# Refitting a Nanobody to an HK97 gp10 Family Phage Protein

The target is an HK97 gp10 family phage protein from Propionibacteriaceae, possibly one domain of it: MPVAEELSERQKAALIRQQLSDANARGEAARAKVLIDEFLAAAKERGLQPRPLKARTLDGHTVKTDKTGWYLRTNHSVALDTEGNYYSLVVPGGWKERLRGVRLQPTLAPLVIGRGGRDGETGDLREFLAWTLDGTIPQD

The starting binder is a nanobody, numbered sequentially along the chain shown: QVQLVESGGGLVQAGGSLRLSCAASGFTFRMSKMYWYRQAPGKEREWVAAINKDGSRTEYADSVKGRFTISRDNAKNTVYLQMNSLKPEDTAVYYCYVLRLGDYWGQGTQVTVSA

Structure prediction before any mutation:
Amino acid sequence: MPVAEELSERQKAALIRQQLSDANARGEAARAKVLIDEFLAAAKERGLQPRPLKARTLDGHTVKTDKTGWYLRTNHSVALDTEGNYYSLVVPGGWKERLRGVRLQPTLAPLVIGRGGRDGETGDLREFLAWTLDGTIPQD
Amino acid sequence: QVQLVESGGGLVQAGGSLRLSCAASGFTFRMSKMYWYRQAPGKEREWVAAINKDGSRTEYADSVKGRFTISRDNAKNTVYLQMNSLKPEDTAVYYCYVLRLGDYWGQGTQVTVSA
């Protein structure tokens, strides 16, 4: 068997593509962090109060979460917490989560929200942050 | 890039009317709250009116309530300010404004109301 450092040309190309993809994701997350930090500062300055966040299970029930922050889309499918962490609010779960709530895990914030959705609410993170700040996206 | 271009200003006699327009580009206009501000000579810029994304809620400064009407046409990416019963104290440069992650202003249009 070849040693790892003697990969085939095909394996080397795949590794390079993976490394480029990972670097692009880190670069995207870094740019998203700048926008999120601008939002957090503006929200604080303007007194935009955070609220306890609720999530929806895959079978359509609303459940409590352990996070407080702001919804970024009109369907409340994604949110920020008060520290600028980004969350999907569509979660797996059932009757236990309906009774007890769910503990959320953050994900990397993308620069484009809602890719692959059918509802036409796909757009730049910058737009959704601006609309959350100006009151366009309901928080109730 | 966000661009806001006001038009429709001019000279009018007291009691007259004008309609201002603001053409917007570089952002998703139909989803954005829009504002009018004005700045009279020697005074600070002041808020005049606001309109939400679909026009279902409008808000006005007390000084213009009942005389000014803000409206929008999302098909034309344009916000309007209908100004009736104009007074000399309405003389100002009128600015279109949108809040995003920063403040964005048009270049303004002059409205002058003569006695």
């Amino acid at each position: 068997m070849p040693v790892a450092e003697e990969l085939s040309e095909r394996q080397k190309a795949a590794l390079i593509r993976q490394q480029l993809s990972d670097a692009n994701a880190r670069g995207e997350a870094a740019r998203a962090k700048v926008l999120i930090d601008e939002f957090l500062a503006a929200a604080k300055e303007r007194g935009l109060q955070p609220r306890p966040l609720k999530a929806r299970t895959l079978d359509g029930h609303t459940v409590k979460t352990d996070k407080t922050g702001w919804y970024l889309r009109t369907n409340h499918s994604v949110a920020l917490d008060t520290e600028g962490n980004y969350y999907s609010l569509v979660v797996p779960g059932g009757w236990k989560e309906r009774l007890r709530g769910v503990r959320l895990q953050p994900t990397l914030a993308p620069l484009v929200i809602g890719r692959g959705g059918r509802d036409g609410e796909t757009g730049d993170l910058r737009e959704f942050l601006a609309w959350t700040l100006d009151g366009t996206i309901p928080q109730d | 890039q966000v661009q806001l271009v006001e038009s429709g200003g001019g000279l009018v006699q007291a009691g007259g009317s004008l309609r201002l327009s603001c053409a917007a580009s570089g952002f998703t206009f139909r989803m954005s709250k829009m504002y009018w501000y004005r700045q009279a000579p020697g005074k600070e810029r002041e808020w005049v009116a606001a309109i939400n994304k679909d026009g279902s809620r409008t808000e006005y400064a007390d000084s213009v309530k009942g005389r000014f009407t803000i409206s929008r046409d999302n098909a034309k990416n344009t916000v309007y300010l209908q100004m009736n019963s104009l007074k000399p104290e309405d003389t100002a440069v009128y600015y279109c404004y949108v809040l995003r992650l920063g403040d964005y202003w048009g270049q303004g249009t002059q409205v002058t109301v003569s006695a």

Every structure here, and every effect on binding, was computed by a model that judged the interface; none of it was measured in a lab.

## L99V

The first edit swapped L99, in the CDR3 loop, for valine. Predicted affinity was higher, and V99 entered the working design. Leucine had rested against the target's R46 and L133; valine kept both and also reached D134. A smaller nonpolar side chain probably fits this spot more neatly. The gain came even though the binder's D103 lost its modelled salt bridge with the target's R46.

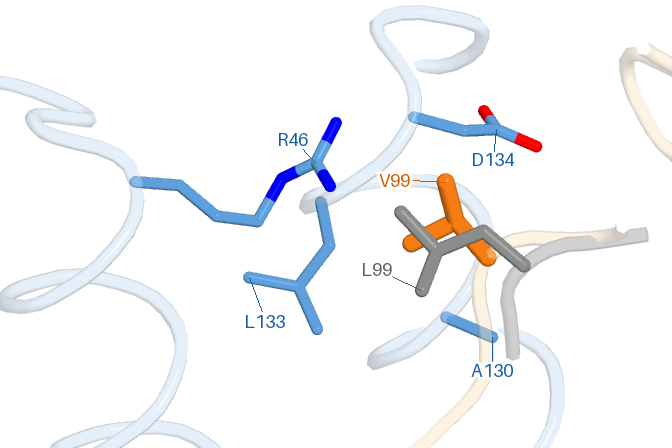
Close-up of L99V, with the old side chain in gray, the new one in orange and the target's R46, A130, L133 and D134 in blue. The close-ups each come from a single predicted structure, whose polar contacts are dashed; some don't hold up in repeat predictions, and the text doesn't count them.

## M31I

This variant replaced M31, in CDR1, with isoleucine. It was predicted to destabilize the complex severely, so methionine stayed. M31 had lain against the target's W131 and formed a hydrogen bond to it through its own backbone. With isoleucine, the model found no binding pose it could trust. Both side chains are nonpolar, so greasiness alone is not enough here; methionine's longer, unbranched shape may suit the broad tryptophan better.

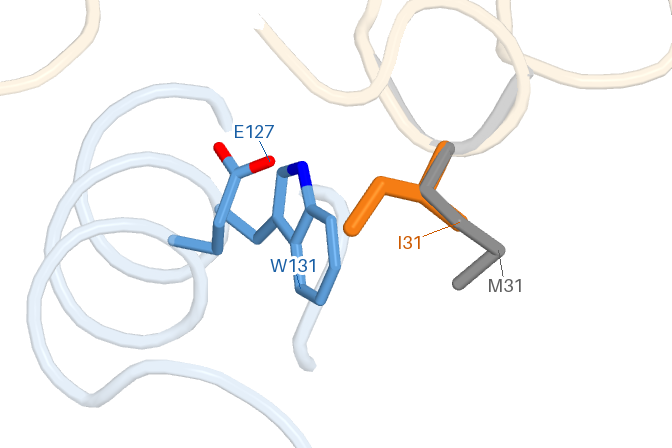
Close-up of M31I, with the variant laid onto the earlier design's pose beside the target's E127 and W131.

## F27R

Here F27, at the start of CDR1, became arginine. The result was a large predicted loss of binding, and the edit was dropped. F27 had only grazed the target's E127. Arginine's positive charge might seem a good partner for that glutamate, yet no reliable pose emerged. F27 probably matters less for its own contact than for supporting the loop around it, a job for a nonpolar ring rather than a charged chain.

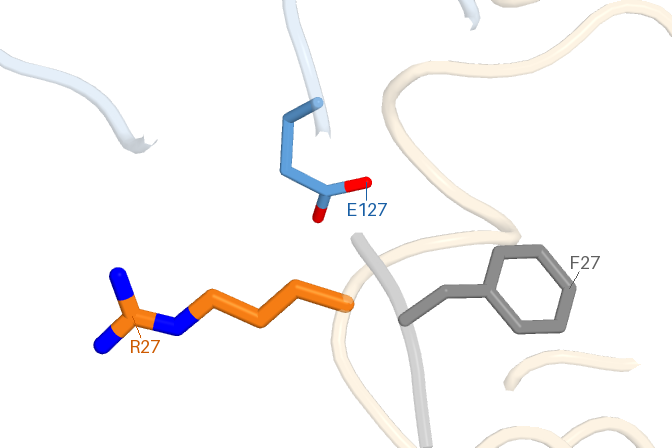
Close-up of F27R, with the variant laid onto the earlier design's pose beside the target's E127.

## Y97N + R100N

Two CDR3 residues, Y97 and R100, both became asparagine. Predicted affinity was far lower, and neither edit was kept. Y97 had made only slight contact with the target's R46, while R100 had formed a salt bridge with E127 and sat against A130. Asparagine has neither tyrosine's ring nor arginine's charge. The model lost confidence in the pose, and because the edits came together, the blame cannot be divided between them.

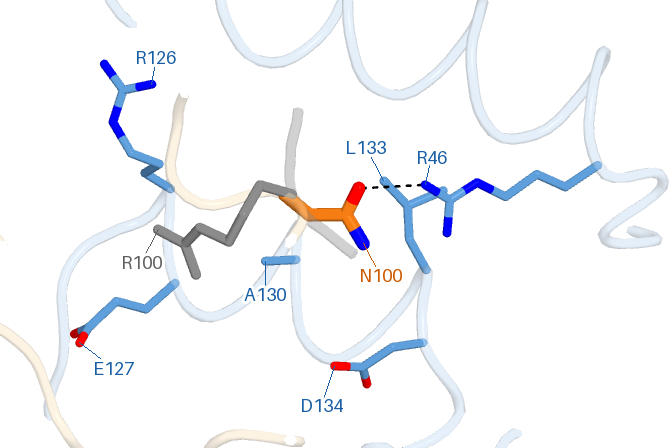
Close-up of R100N, from the variant that also carried Y97N, with the target's R46, R126, E127, A130, L133 and D134.

## T28F

In this variant T28, in CDR1, became phenylalanine. It was predicted to diminish binding drastically, and the working design kept its threonine. T28 had held the target's E127 with two hydrogen bonds, one of them from its backbone, while also touching W131. Phenylalanine's side chain cannot form a hydrogen bond of that kind, which may be why the model no longer settled on a dependable pose. An extra ring near W131 did not make up for it.

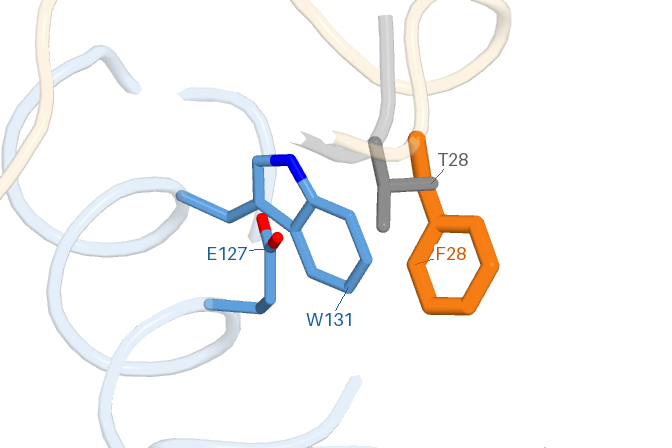
Close-up of T28F beside the target's E127 and W131.

## V99Q

The next edit returned to position 99 in CDR3, changing valine to glutamine. A large predicted loss followed, and V99 remained. The valine had been nestled against the target's R46, L133 and D134. Glutamine is longer and polar, probably a poor match for the nonpolar L133, and the modelled placement became unreliable.

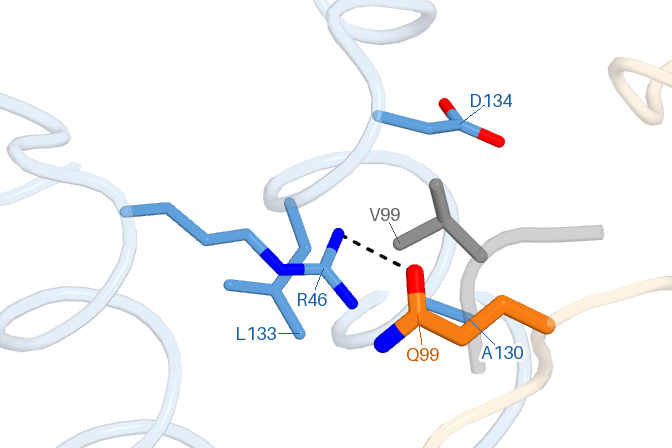
Close-up of V99Q with the target's R46, A130, L133 and D134.

## L101I

L101, in the middle of CDR3, was changed to isoleucine. This was predicted to boost binding, and I101 joined the working design. Leucine had touched the target's L35, E38, F39 and L129; isoleucine kept all of these but L35. Nearby, the binder's R100 also gave up its contact with A130. The list of contacts shrank, so it does not explain the gain. What it does show is that a nonpolar side chain still covered F39 and L129.

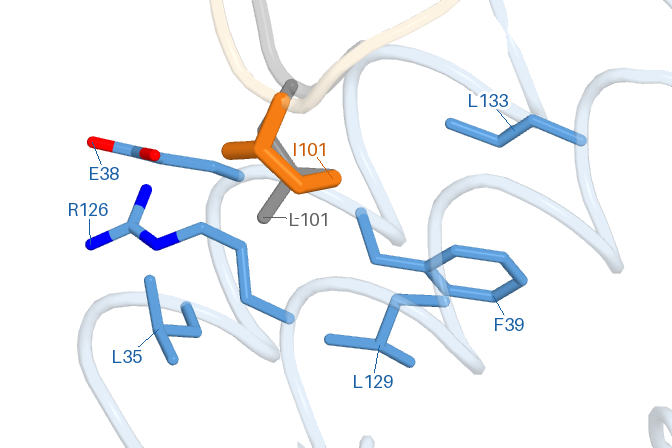
Close-up of L101I with the target's L35, E38, F39, R126, L129 and L133.

## R100L

This variant put leucine in place of R100 in CDR3. It was predicted to destabilize the complex strongly, and arginine stayed. R100 had been in a mixed setting, joined to the target's E127 by a salt bridge but close to R126, which carries the same charge as arginine. No trustworthy pose came back with leucine. A bulky, greasy side chain is probably unwelcome between two charged residues.

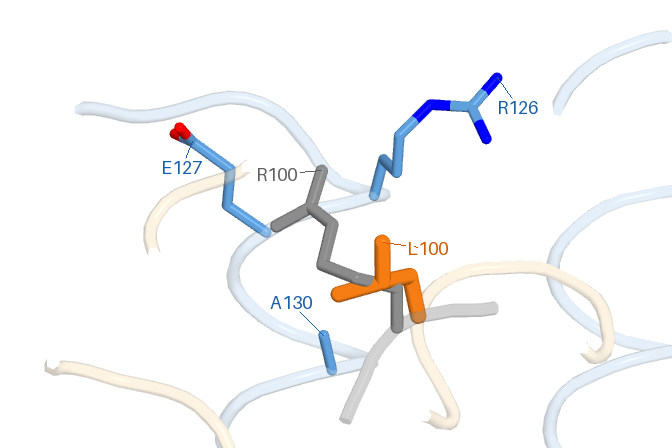
Close-up of R100L with the target's R126, E127 and A130.

## M31N + K33R

Two CDR1 edits were made together: M31 to asparagine and K33 to arginine. Predicted affinity dropped steeply, and both were left behind. M31 had covered the target's W131, with a backbone hydrogen bond to it, and K33 had done much the same at D134. Asparagine is small and polar, so it probably covers a tryptophan poorly, whereas arginine at least keeps lysine's positive charge. Even so, the pose was lost and the pair cannot be untangled.

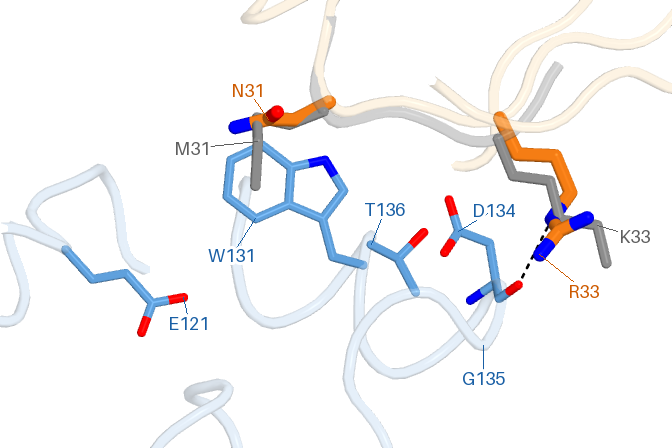
Close-up of M31N and K33R with the target's E121, W131, D134, G135 and T136.

## G102P

G102, in CDR3, became proline. The variant was predicted to stabilize the complex, and P102 was carried forward. Glycine had made no lasting contact with the target, and proline only brushed R126. The changes were in its neighbors: Y97 gained a hydrogen bond to the target's R46, while I101 gained a backbone hydrogen bond to R126 and a contact with L133. Proline is stiffer than glycine, so it may help hold the loop in a shape that favors these contacts.

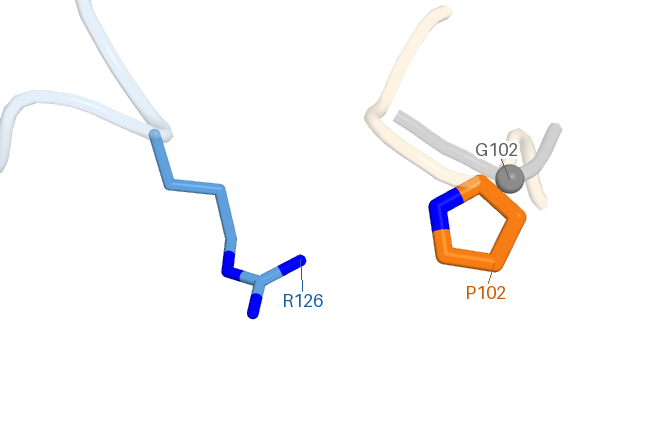
Close-up of G102P beside the target's R126.

## I101L

This edit put leucine back at position 101, now next to P102. Predicted affinity was essentially unchanged, so the working design kept isoleucine. Either side chain lay against the target's E38, F39, L129 and L133, and the backbone hydrogen bond to R126 was the same in both. The two residues are equally nonpolar and similar in size, which fits the near tie.

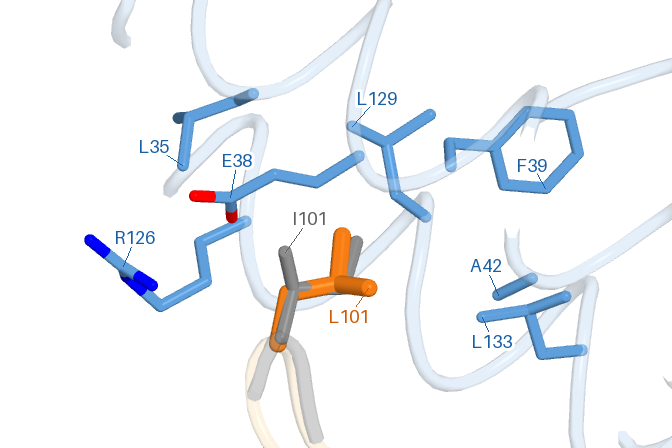
Close-up of I101L with the target's L35, E38, F39, A42, R126, L129 and L133.

## F27W

F27 in CDR1 was exchanged for tryptophan, another aromatic residue. The change brought a large predicted loss, and phenylalanine stayed. Tryptophan grazed the target's E127 just as phenylalanine had, but the neighboring T28 lost one of its hydrogen bonds to E127, keeping the one from its backbone. R100 picked up a contact with A130, which was no remedy. Tryptophan's larger ring system may have crowded the loop.

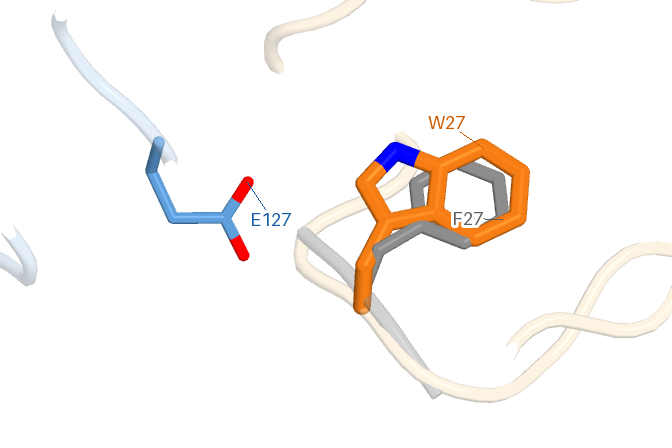
Close-up of F27W beside the target's E127.

## K33L

Here K33, in CDR1, became leucine, with nothing else altered. It was predicted to weaken binding greatly, and the lysine was retained. K33 had sat against the target's D134, with a backbone hydrogen bond to it. Leucine offers no positive charge to that acidic residue, a likely reason the model could no longer place the binder with confidence.

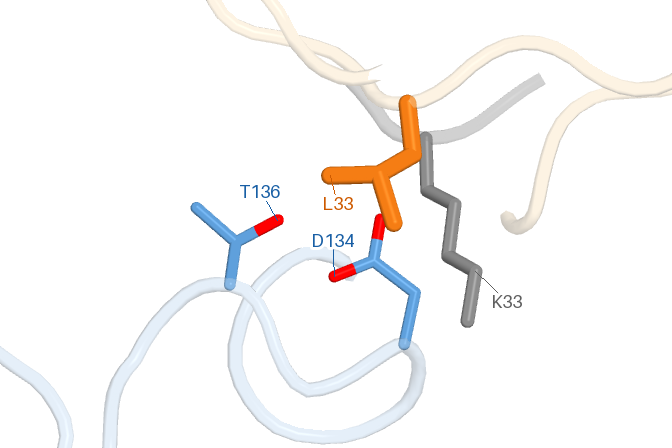
Close-up of K33L with the target's D134 and T136.

## R100A + D103W

Two CDR3 edits were combined: R100 to alanine and D103 to tryptophan. Predicted affinity was lower, though not drastically so, and the working design did not change. Both original residues had formed salt bridges, R100 with the target's E127 and D103 with its R46. Neither replacement is charged, so both bridges went, along with Y97's hydrogen bond to R46. A new contact between V99 and A130 did not offset the loss. How much each edit contributed is unknown.

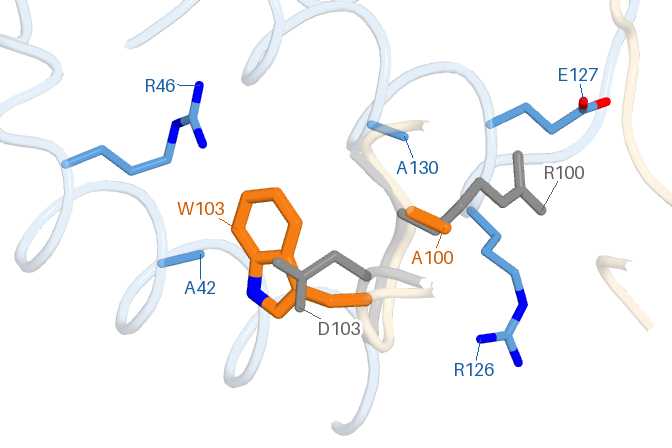
Close-up of R100A and D103W with the target's A42, R46, R126, E127 and A130.

## R100K

This variant made a milder change at R100, to lysine. Even so, binding was predicted to suffer badly, and arginine kept its place. Lysine carries the same positive charge, and the salt bridge with the target's E127 survived in the model. The contacts therefore give no reason for so large a drop. They do show that keeping this bridge was not enough to protect the design.

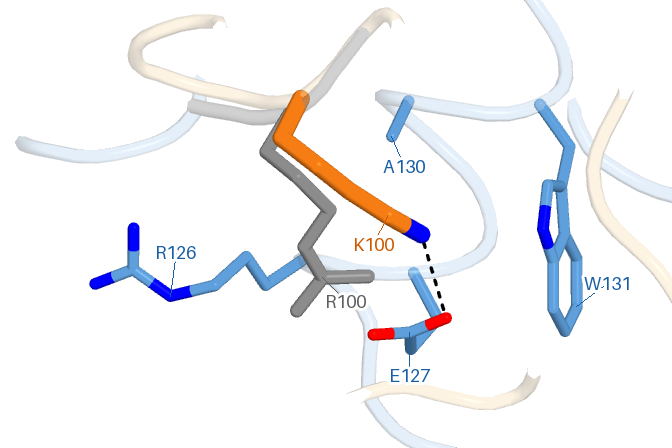
Close-up of R100K with the target's R126, E127, A130 and W131.

## F27N

F27 in CDR1 was changed once more, this time to asparagine. The complex was predicted to be much less stable, and the edit was rejected. Asparagine lost even the faint touch on the target's E127. T28 gave up its backbone hydrogen bond to that glutamate, and R100 lost its salt bridge with it. T28 and V99 each found a new contact, with E127 and A130 respectively. A small polar residue probably cannot support CDR1 as the nonpolar ring does.

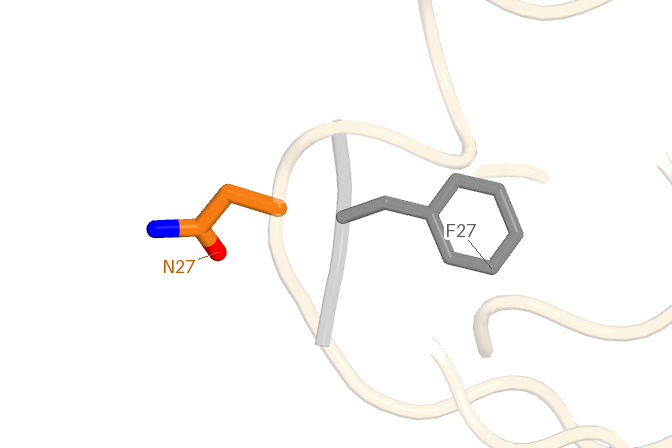
Close-up of F27N, with the old binder laid onto the new pose and no target residue close enough to be drawn.

## K53R

K53, in CDR2, became arginine. The predicted effect was a plain loss of affinity, so lysine remained. Both side chains are positively charged, and both rested against the target's T136, a loop residue. Nothing in the contacts accounts for the difference, though arginine's bulkier end group may be harder to accommodate at this edge.

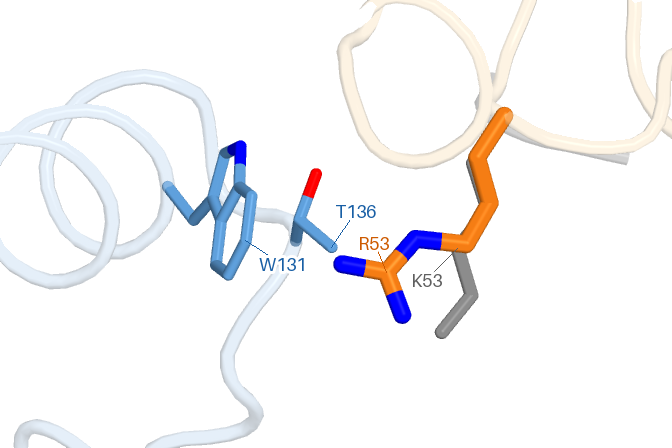
Close-up of K53R with the target's W131 and T136.

## R100G + Y104V

Two more CDR3 edits came as a pair: R100 to glycine and Y104 to valine. Together they were predicted to boost binding, and both were adopted. G100 merely skimmed the target's A130, giving up the salt bridge with E127, and I101 let go of L133. Position 104 had no steady contact with the target before or after. The contacts do not explain the gain. Glycine does remove a positive charge from beside the target's R126, but so did the leucine that fared badly here, so charge alone cannot be the answer. Nor can the credit be split between the two edits.

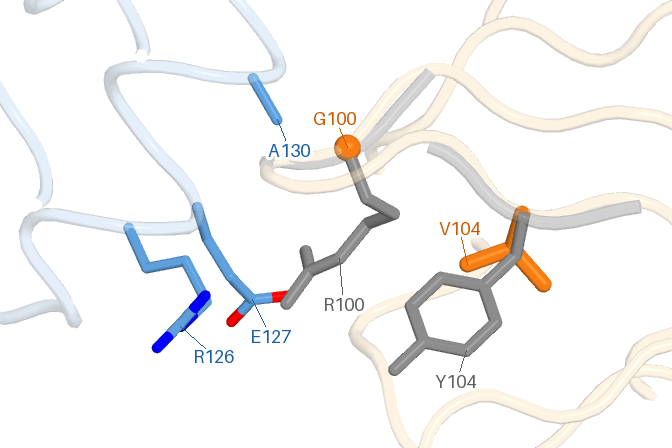
Close-up of R100G and Y104V with the target's R126, E127 and A130.

## The final design

The best design overall is this last variant, which carries L99V, R100G, L101I, G102P and Y104V, with a large predicted gain in affinity over the starting nanobody: QVQLVESGGGLVQAGGSLRLSCAASGFTFRMSKMYWYRQAPGKEREWVAAINKDGSRTEYADSVKGRFTISRDNAKNTVYLQMNSLKPEDTAVYYCYVVGIPDVWGQGTQVTVSA

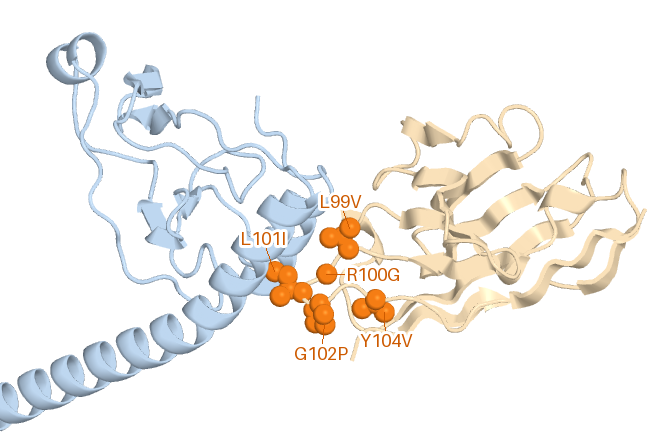
The whole final complex, with the target in pale blue, the binder in pale orange and the side chains that differ from the start shown as orange spheres.

## What this target wants from a binder

The predictions favor a binder that reads the target's helical surface with CDR1 and CDR3, while CDR2 adds a touch at T136.

In CDR1, they favor a small side chain able to hydrogen-bond at position 28, facing E127, and methionine at 31, lying against W131. S32 also hydrogen-bonds to W131, though it was never varied. Position 33 appears to need a positive charge near D134: leucine failed there by itself, while arginine was tried only alongside M31N. Phenylalanine at 27 is best left alone, since charged, polar and larger aromatic replacements all fared much worse.

In CDR3, position 99 calls for a compact nonpolar residue against L133, with valine ahead of leucine and glutamine a poor choice. Position 101 wants a nonpolar side chain over F39 and L129, and isoleucine and leucine were nearly equal once proline sat at 102. That proline is itself favored, probably for its effect on the loop.

R46 seems to welcome an acidic partner at 103 and a hydrogen bond from Y97, but each was altered only alongside a change at position 100, so the evidence is indirect. Position 100 is the least settled. Leucine and lysine were both poor there, and glycine did well only in company with Y104V. The salt bridge to E127 looks dispensable, at least in that combination.

At 53, lysine is preferred to arginine. Above all, the predictions warn against polar side chains where the surface is nonpolar, and against assuming that a matching charge or an unchanged set of contacts makes a swap safe.